# Substitutions in a helical minibinder against UPF0178 protein BA_3063

The target, UPF0178 protein BA_3063/GBAA_3063/BAS2849: MKIYVDADACPVKDVIIFEATKAEIPVILVTSFSHYSNAEQPKGVETIYVDSGADAADYRIMQLAQKEDLIVTQDYGLASLALAKGCIVLHHKGYKYTNENIEQLLQTRYLSAMVRKSGKRTKGPKPFTAEDKEKFRALFKSMIAL

The starting binder, 76 residues long: QRQRELRRRLIKKFVKLLRLLEERASTADFIETFNSLAALAERTVGDPGTSPPLPRFARRILRMARFLYDEHERRQ

Predicted complex (target, then binder):
């Protein structure tokens, strides 16, 4: 198992790195060059930089990820592709993407975007909370213990 | 239901294209799969009977398939 993180907007990188390093599972952070950092990473953590194109990270993750690898992403499009490749796919808010839920998740996101374009206000994304982070931690630990 | 099936077909063809590249399958097999995927994706984008998010997903598949095509050409 390797863990691939769509890292540009991932608020749980610290949880992933800590728990995966403890379990001795390799972590690959995929991020754009606009987020380049000189910061050193623990052993077993690698960063791959991609161009800032909308799909460059998705392509690179799909190119590298194998069946039974774990992917963390908020991108439902990438999630649907990774599921088809036999990957475990998690959202940072502590839920697992499934073939059963992916269509509804995509439709919900589309409807929210439509309402926003119509000039009607929706609530913006809820802030990421400590409860969300602990929900992710519990799920993530259960997935890597398999 | 029809849109769910179109999405499934797009995904299946894309994952097959990835596998063909990884396995260094013949150029003929790769190109045939690429053309089949591109045709399905282009038809989906232009299909007035589909509703978002499906056409958007199809355009995304096309862009990623082009990355795979470019990689295949680099390996030649």
């Amino acid at each position: 198992m390797k863990i691939y993180v769509d890292a540009d907007a991932c608020p749980v990188k610290d949880v992933i790195i800590f728990e995966a390093t403890k379990a001795e599972i390799p972590v690959i952070l995929v991020t754009s060059f606009s987020h380049y950092s000189n910061a050193e990473q623990p052993k077993g953590v690698e960063t791959i930089y991609v161009d800032s194109g909308a799909d460059a990270a998705d392509y690179r993750i799909m190119q590298l990820a194998q069946k039974e690898d774990l992917i963390v992403t908020q991108d439902y499009g990438l999630a649907s592709l990774a599921l088809a490749k036999g990957c475990i796919v998690l959202h940072h808010k502590g839920y697992k993407y499934t073939n059963e839920n992916i269509e509804q998740l995509l439709q919900t996101r589309y409807l929210s975007a439509m309402v926003r374009k119509s000039g009607k206000r929706t609530k913006g994304p809820k802030p990421f909370t400590a409860e969300d982070k602990e929900k992710f931690r519990a799920l993530f630990k259960s997935m890597i213990a398999l | 239901q029809r849109q769910r099936e179109l999405r499934r077909r797009l995904i299946k063809k894309f994952v097959k294209l990835l596998r063909l590249l990884e396995e260094r399958a013949s150029t003929a097999d790769f190109i045939e799969t690429f053309n089949s995927l591109a045709a399905l994706a282009e038809r989906t984008v232009g299909d007035p009977g589909t509703s978002p998010p499906l056409p958007r997903f199809a355009r995304r598949i096309l862009r990623m398939a082009r990355f795979l095509y470019d990689e295949h050409e680099r390996r030649q």

The site centres on a largely nonpolar patch formed by target Met62, Gly77, Ser80, Leu81 and Ala84. Around it lie the target's acidic Asp55, Asp58 and Asp75, along with Tyr59 and Lys85, and the surface continues to Glu103, Leu106 and Tyr110. The binder meets it with helices 1 and 3.

All structures and binding effects here are computed, and only experiment could confirm them. Each trial makes one substitution in the best design so far, the incumbent.

## Trial 1: F67Y

Binder Phe67, in helix 3, rests against target Asp55 and Tyr59. Introducing F67Y is predicted to raise binding, and the variant becomes the incumbent. Tyr67 stays against target Tyr59 and forms a hydrogen bond to the backbone of Ala54. The added hydroxyl probably anchors a ring that already fits.

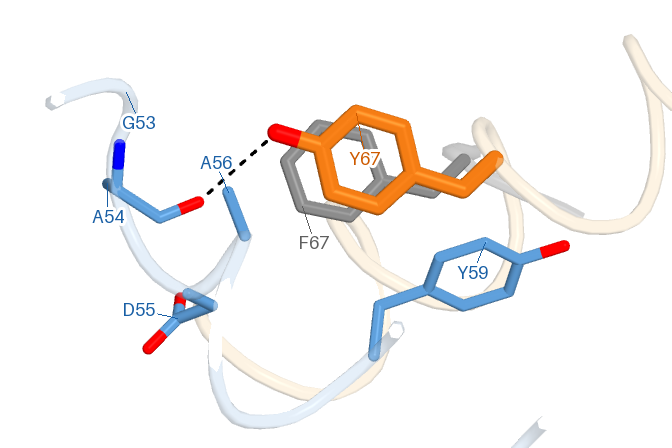
F67Y, with the old side chain gray, the new one orange, and target residues including Ala54, Asp55 and Tyr59 blue. Dashes in these pictures mark polar contacts in a single prediction; a bond that most other predictions lack is treated as absent in the text.

## Trial 2: L18I

Binder Leu18, in helix 1, contacts target Met62. Of the incumbent and the L18I variant, the better predicted binder is the incumbent. Isoleucine also reaches Met62, so the contacts do not explain the difference.

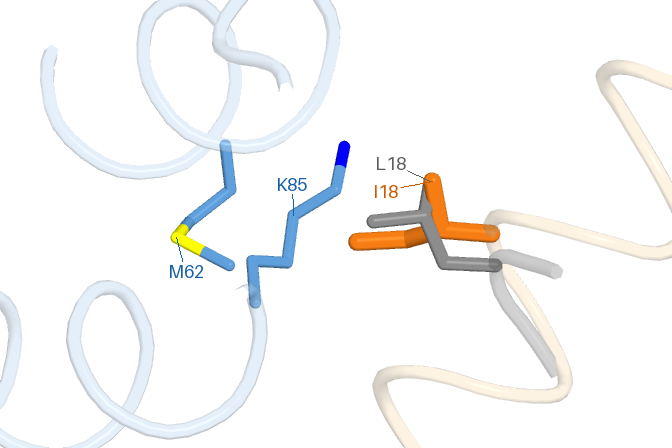
L18I beside target Met62 and Lys85.

## Trial 3: R8Q

Binder Arg8, in helix 1, only grazes target Glu103. R8Q yields parity in predicted affinity and is not kept. Glutamine makes equally marginal contact, suggesting that the charge here contributes little.

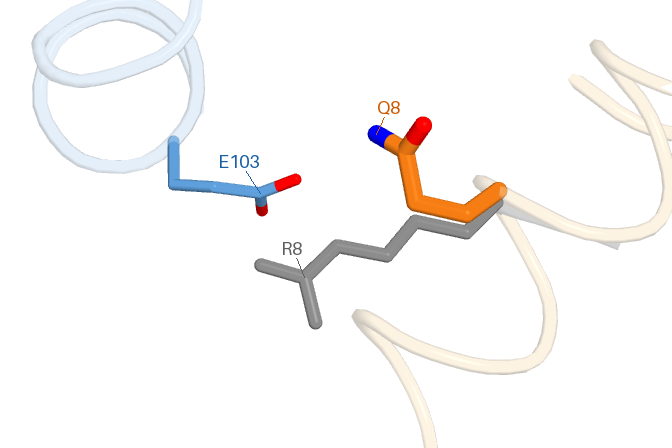
R8Q beside target Glu103.

## Trial 4: I61V

Binder Ile61, in helix 3, lies against target Leu81. Introducing I61V is expected to leave binding intact, and the incumbent stands. The shorter valine scarcely reaches Leu81, but other binder side chains cover that residue, which may make the lost methyl group dispensable.

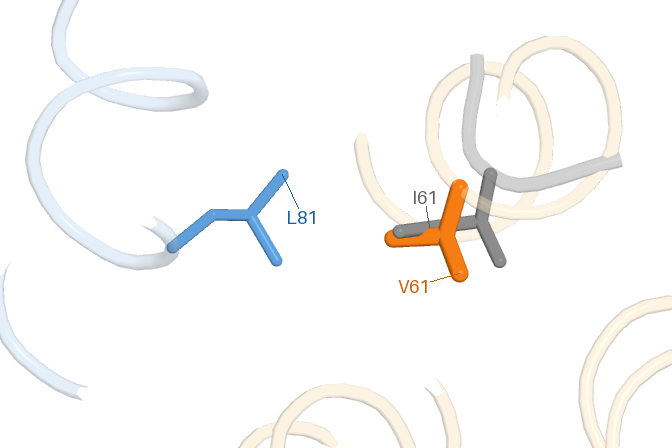
I61V beside target Leu81.

## Trial 5: R60W

Binder Arg60, in helix 3, forms salt bridges with target Asp55, Asp58 and Asp75. Between the incumbent and R60W, neither is predicted to bind better, so arginine stays. Tryptophan gives up the bridges and lies across target Asp58, Gly77, Leu78 and Leu81, while helix 1 loses contacts with target Ala84 and Lys85. The new packing may roughly offset these losses.

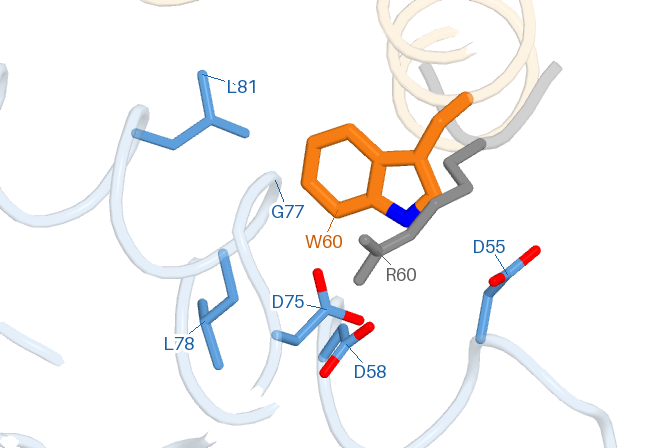
R60W among target Asp55, Asp58, Asp75, Gly77, Leu78 and Leu81.

## Trial 6: E22K

Binder Glu22, in helix 1, forms a salt bridge with target Lys85. E22K gives about the same predicted affinity and is not adopted. The binder takes a different pose, however, with Lys22 against target Asn99. Repulsion from Lys85 may drive the shift, so the tie does not show that the original interface tolerates the reversed charge.

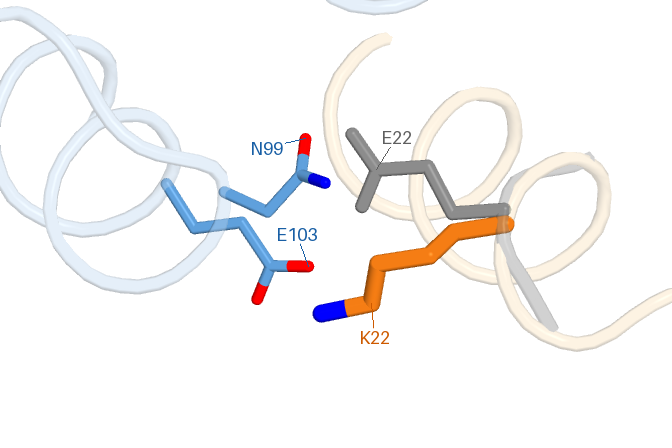
E22K near target Asn99 and Glu103, with the old binder superposed on the new pose.

## Trial 7: E71P

Binder Glu71, in helix 3, just brushes target Tyr59 and Gln63. Introducing E71P is predicted to lower binding sharply. The variant cannot be placed on the target with confidence. Proline lacks the amide hydrogen a helix needs, and it probably distorts the segment carrying binder Tyr67 and Leu68.

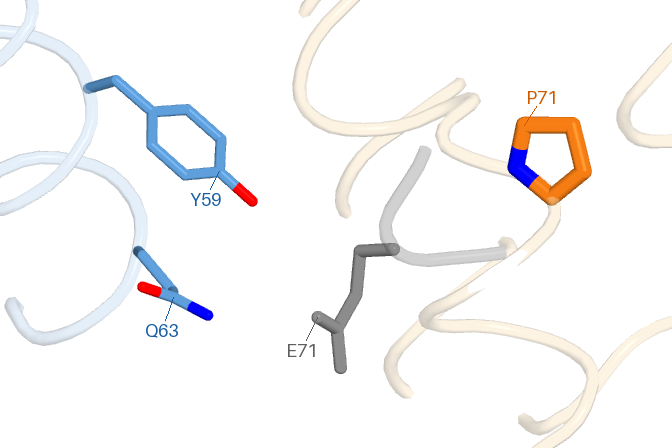
E71P near target Tyr59 and Gln63, with the variant superposed on the earlier pose.

## Trial 8: I11L

Binder Ile11, in helix 1, sits on target Ser80 and Leu81. Of the incumbent and I11L, the incumbent is the better binder in the prediction. Leucine retains both partners and adds target Ala84, while binder Arg60 loses some packing against target Asp55. Isoleucine's shape may fit better, though the contacts give no clear cause.

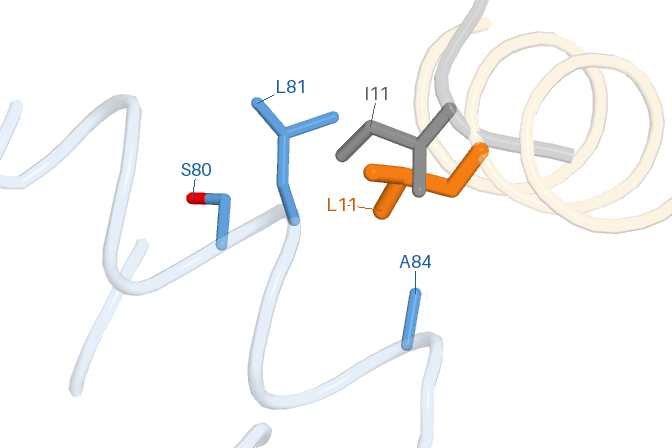
I11L beside target Ser80, Leu81 and Ala84.

## Trial 9: V15L

Binder Val15, in helix 1, touches target Ala84. V15L brings a gain in predicted affinity and joins F67Y in the incumbent. Leucine reaches target Lys85 as well as Ala84. Its extra length probably covers the aliphatic part of the lysine, and its greater helix propensity may also help.

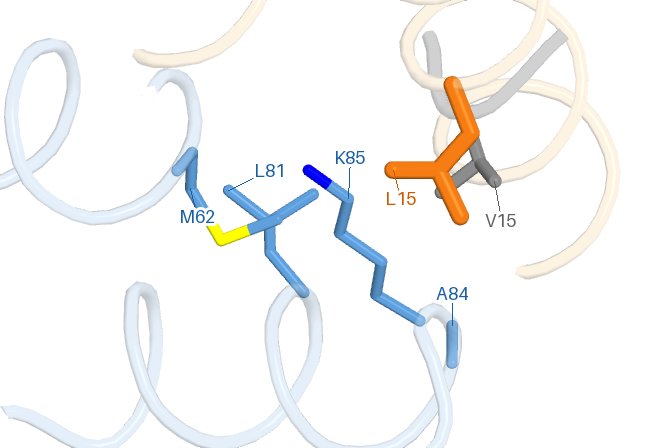
V15L among target Met62, Leu81, Ala84 and Lys85.

## Trial 10: K12A

Binder Lys12, in helix 1, has no lasting contact with the target. Introducing K12A leaves predicted binding about level, and lysine is retained. Alanine finds no partner either, consistent with a position outside the interface.

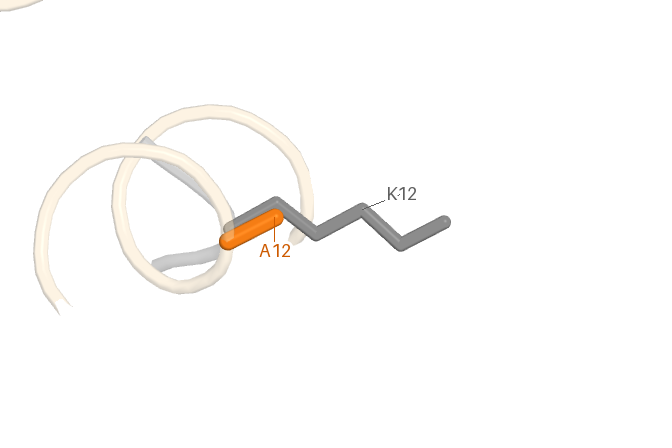
K12A, with no target residue close enough to draw.

## Trial 11: R60N

Binder Arg60 still pairs with target Asp55, Asp58 and Asp75. Set against R60N, the incumbent is the better predicted binder. Asparagine holds no stable contact, probably because it is too short and has no charge to attract the aspartates. Helix 1 gains contacts with target Tyr59 and Gln63 but loses packing at Ser80, Glu103 and Leu106.

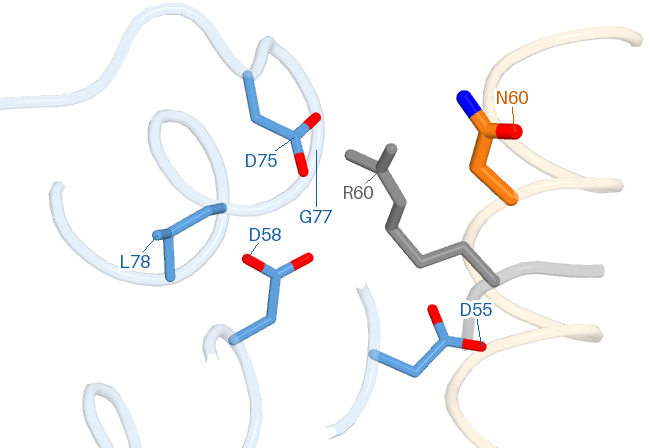
R60N near target Asp55, Asp58 and Asp75.

## Trial 12: G49R

Binder Gly49 lies in a loop and makes no persistent target contact. G49R results in parity of predicted affinity, leaving the incumbent in place. Even the long arginine finds no regular partner, suggesting that this position is too remote to contribute.

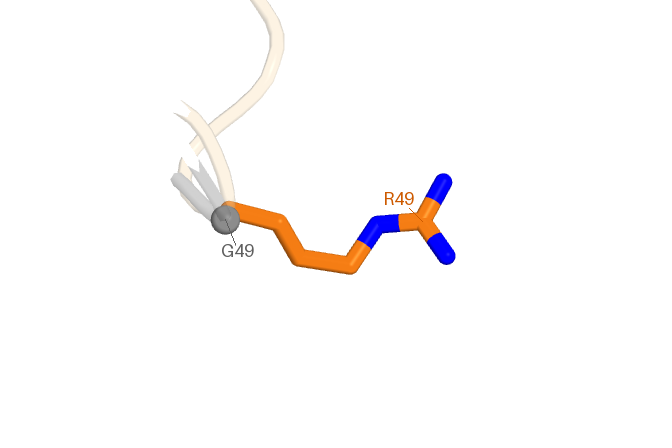
G49R, with no target residue within drawing range.

## Trial 13: Y67N

In the incumbent, binder Tyr67 hydrogen-bonds to the backbone of target Ala54 and rests on Ala56 and Tyr59. Introducing Y67N is expected to lower binding. Only the Tyr59 contact survives. Asparagine can donate a hydrogen bond, but apparently cannot span the distance to that backbone.

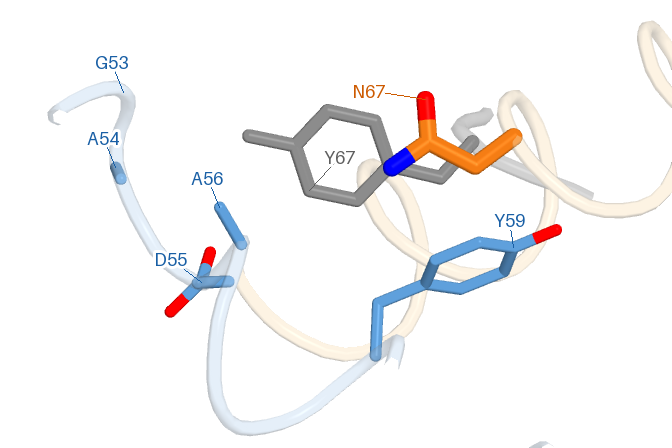
Y67N beside target Ala54, Ala56 and Tyr59.

## Trial 14: L15F

Binder Leu15 lies against target Ala84 and Lys85. Of the incumbent and L15F, the incumbent is predicted to bind far better. Phenylalanine meets target Met62, Leu81 and Lys85 but leaves Ala84. Helix 1 gains contact with target Tyr59 while losing the salt bridge to Lys85 and its packing at Ser80 and Leu106. The ring is probably too bulky to let the helix sit as before.

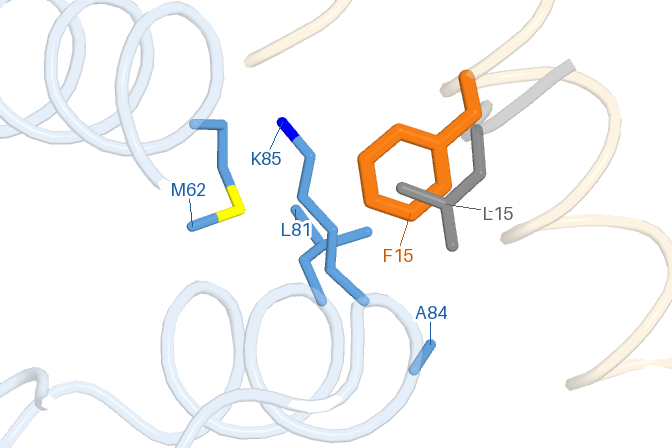
L15F among target Met62, Leu81, Ala84 and Lys85.

## Trial 15: Y67F

Binder Tyr67 engages target Ala54, Ala56 and Tyr59, and Y67F removes only its hydroxyl. The result is a loss of predicted affinity. Phenylalanine keeps Tyr59 but loses the Ala54 hydrogen bond and the Ala56 contact, supporting the inference that the hydroxyl gives tyrosine its advantage.

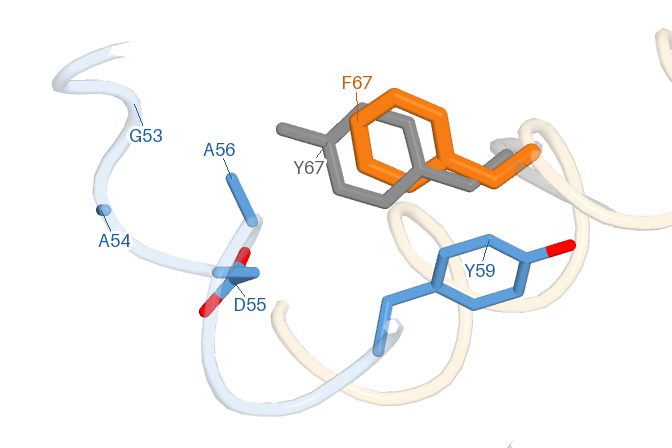
Y67F beside target Ala54, Ala56 and Tyr59.

## Trial 16: E22K

Binder Glu22 pairs with target Lys85, which binder Leu15 now also touches. Introducing E22K in this background is predicted to lower binding greatly. The pose again changes, bringing Lys22 to target Asn99. The earlier tie was against an incumbent without V15L, so leaving the original pose may now cost more, though the contacts do not establish this.

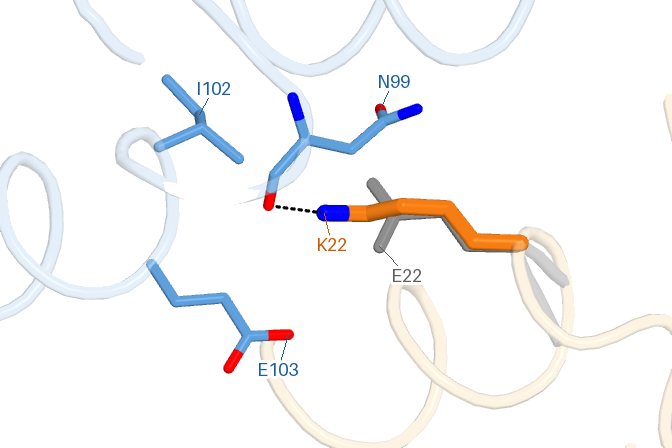
E22K near target Asn99, Ile102 and Glu103, with the old binder superposed on the new pose.

## Trial 17: R60K

Binder Arg60 rests on target Asp55 and bridges to Asp55, Asp58 and Asp75. Of the incumbent and R60K, the variant is by far the better predicted binder, and it becomes the incumbent. Lysine preserves the salt bridges and adds packing against target Asp58, Gly77 and Leu78. Binder Phe57 and Met64 also gain contact with target Ser80 and Met62, respectively. The compact ammonium group probably nests among the carboxylates better than a broad guanidinium, letting helix 3 settle closer.

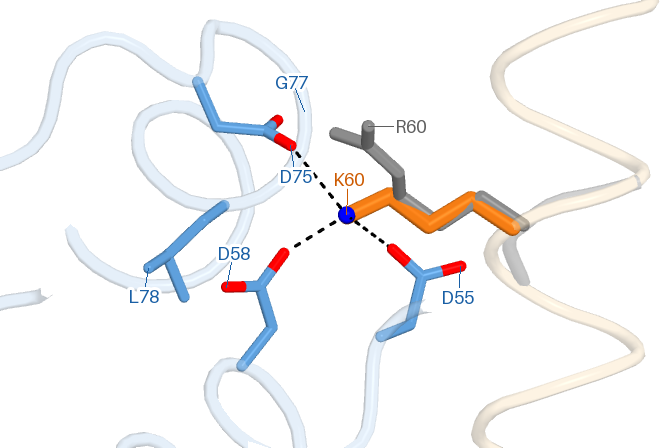
R60K among target Asp55, Asp58, Asp75, Gly77 and Leu78.

## The final design: V15L/R60K/F67Y

The best design overall: QRQRELRRRLIKKFLKLLRLLEERASTADFIETFNSLAALAERTVGDPGTSPPLPRFARKILRMARYLYDEHERRQ

It is predicted to bind far better than the starting design, and its interface is modelled with confidence.

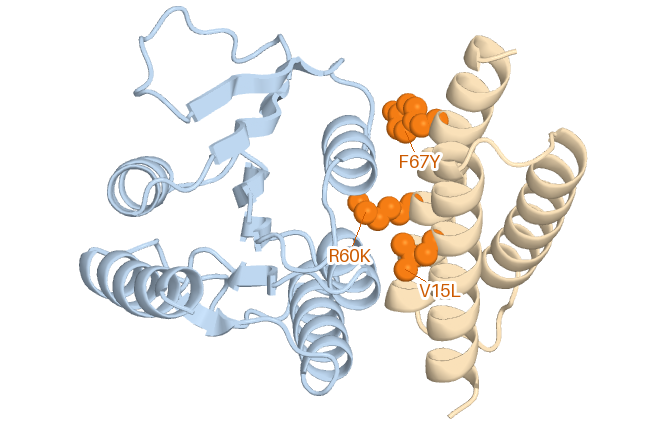
The final complex, with the target pale blue, the binder pale orange and the V15L/R60K/F67Y side chains as orange spheres.

## What this target wants from a binder

The predictions favor a nonpolar centre bordered by well-placed polar groups. Binder Ile11, Phe14, Phe57, Ile61 and Met64 surround target Leu81, while binder Leu18 covers target Met62. Shape matters here: isoleucine is preferred to leucine at binder position 11, and the reverse holds at 18. Position 15 does best with leucine, which reaches further than valine without the bulk of phenylalanine.

At the border, the predictions favor lysine at binder position 60, where it combines salt bridges to the target's aspartates with close packing, and tyrosine at 67, where it reaches the target backbone. Glutamate at 22 suits target Lys85. Binder Arg7, Pro52, Pro53, Arg63 and Leu68 complete the interface, but are untested, as are Phe14, Phe57 and Met64.

The substitutions tried at binder positions 8, 12, 49 and 61 make little predicted difference. Those the predictions disfavor include a short, neutral side chain at 60 or 67, a bulky ring at 15, a positive charge at 22, and proline within helix 3 at 71, even though that position hardly meets the target.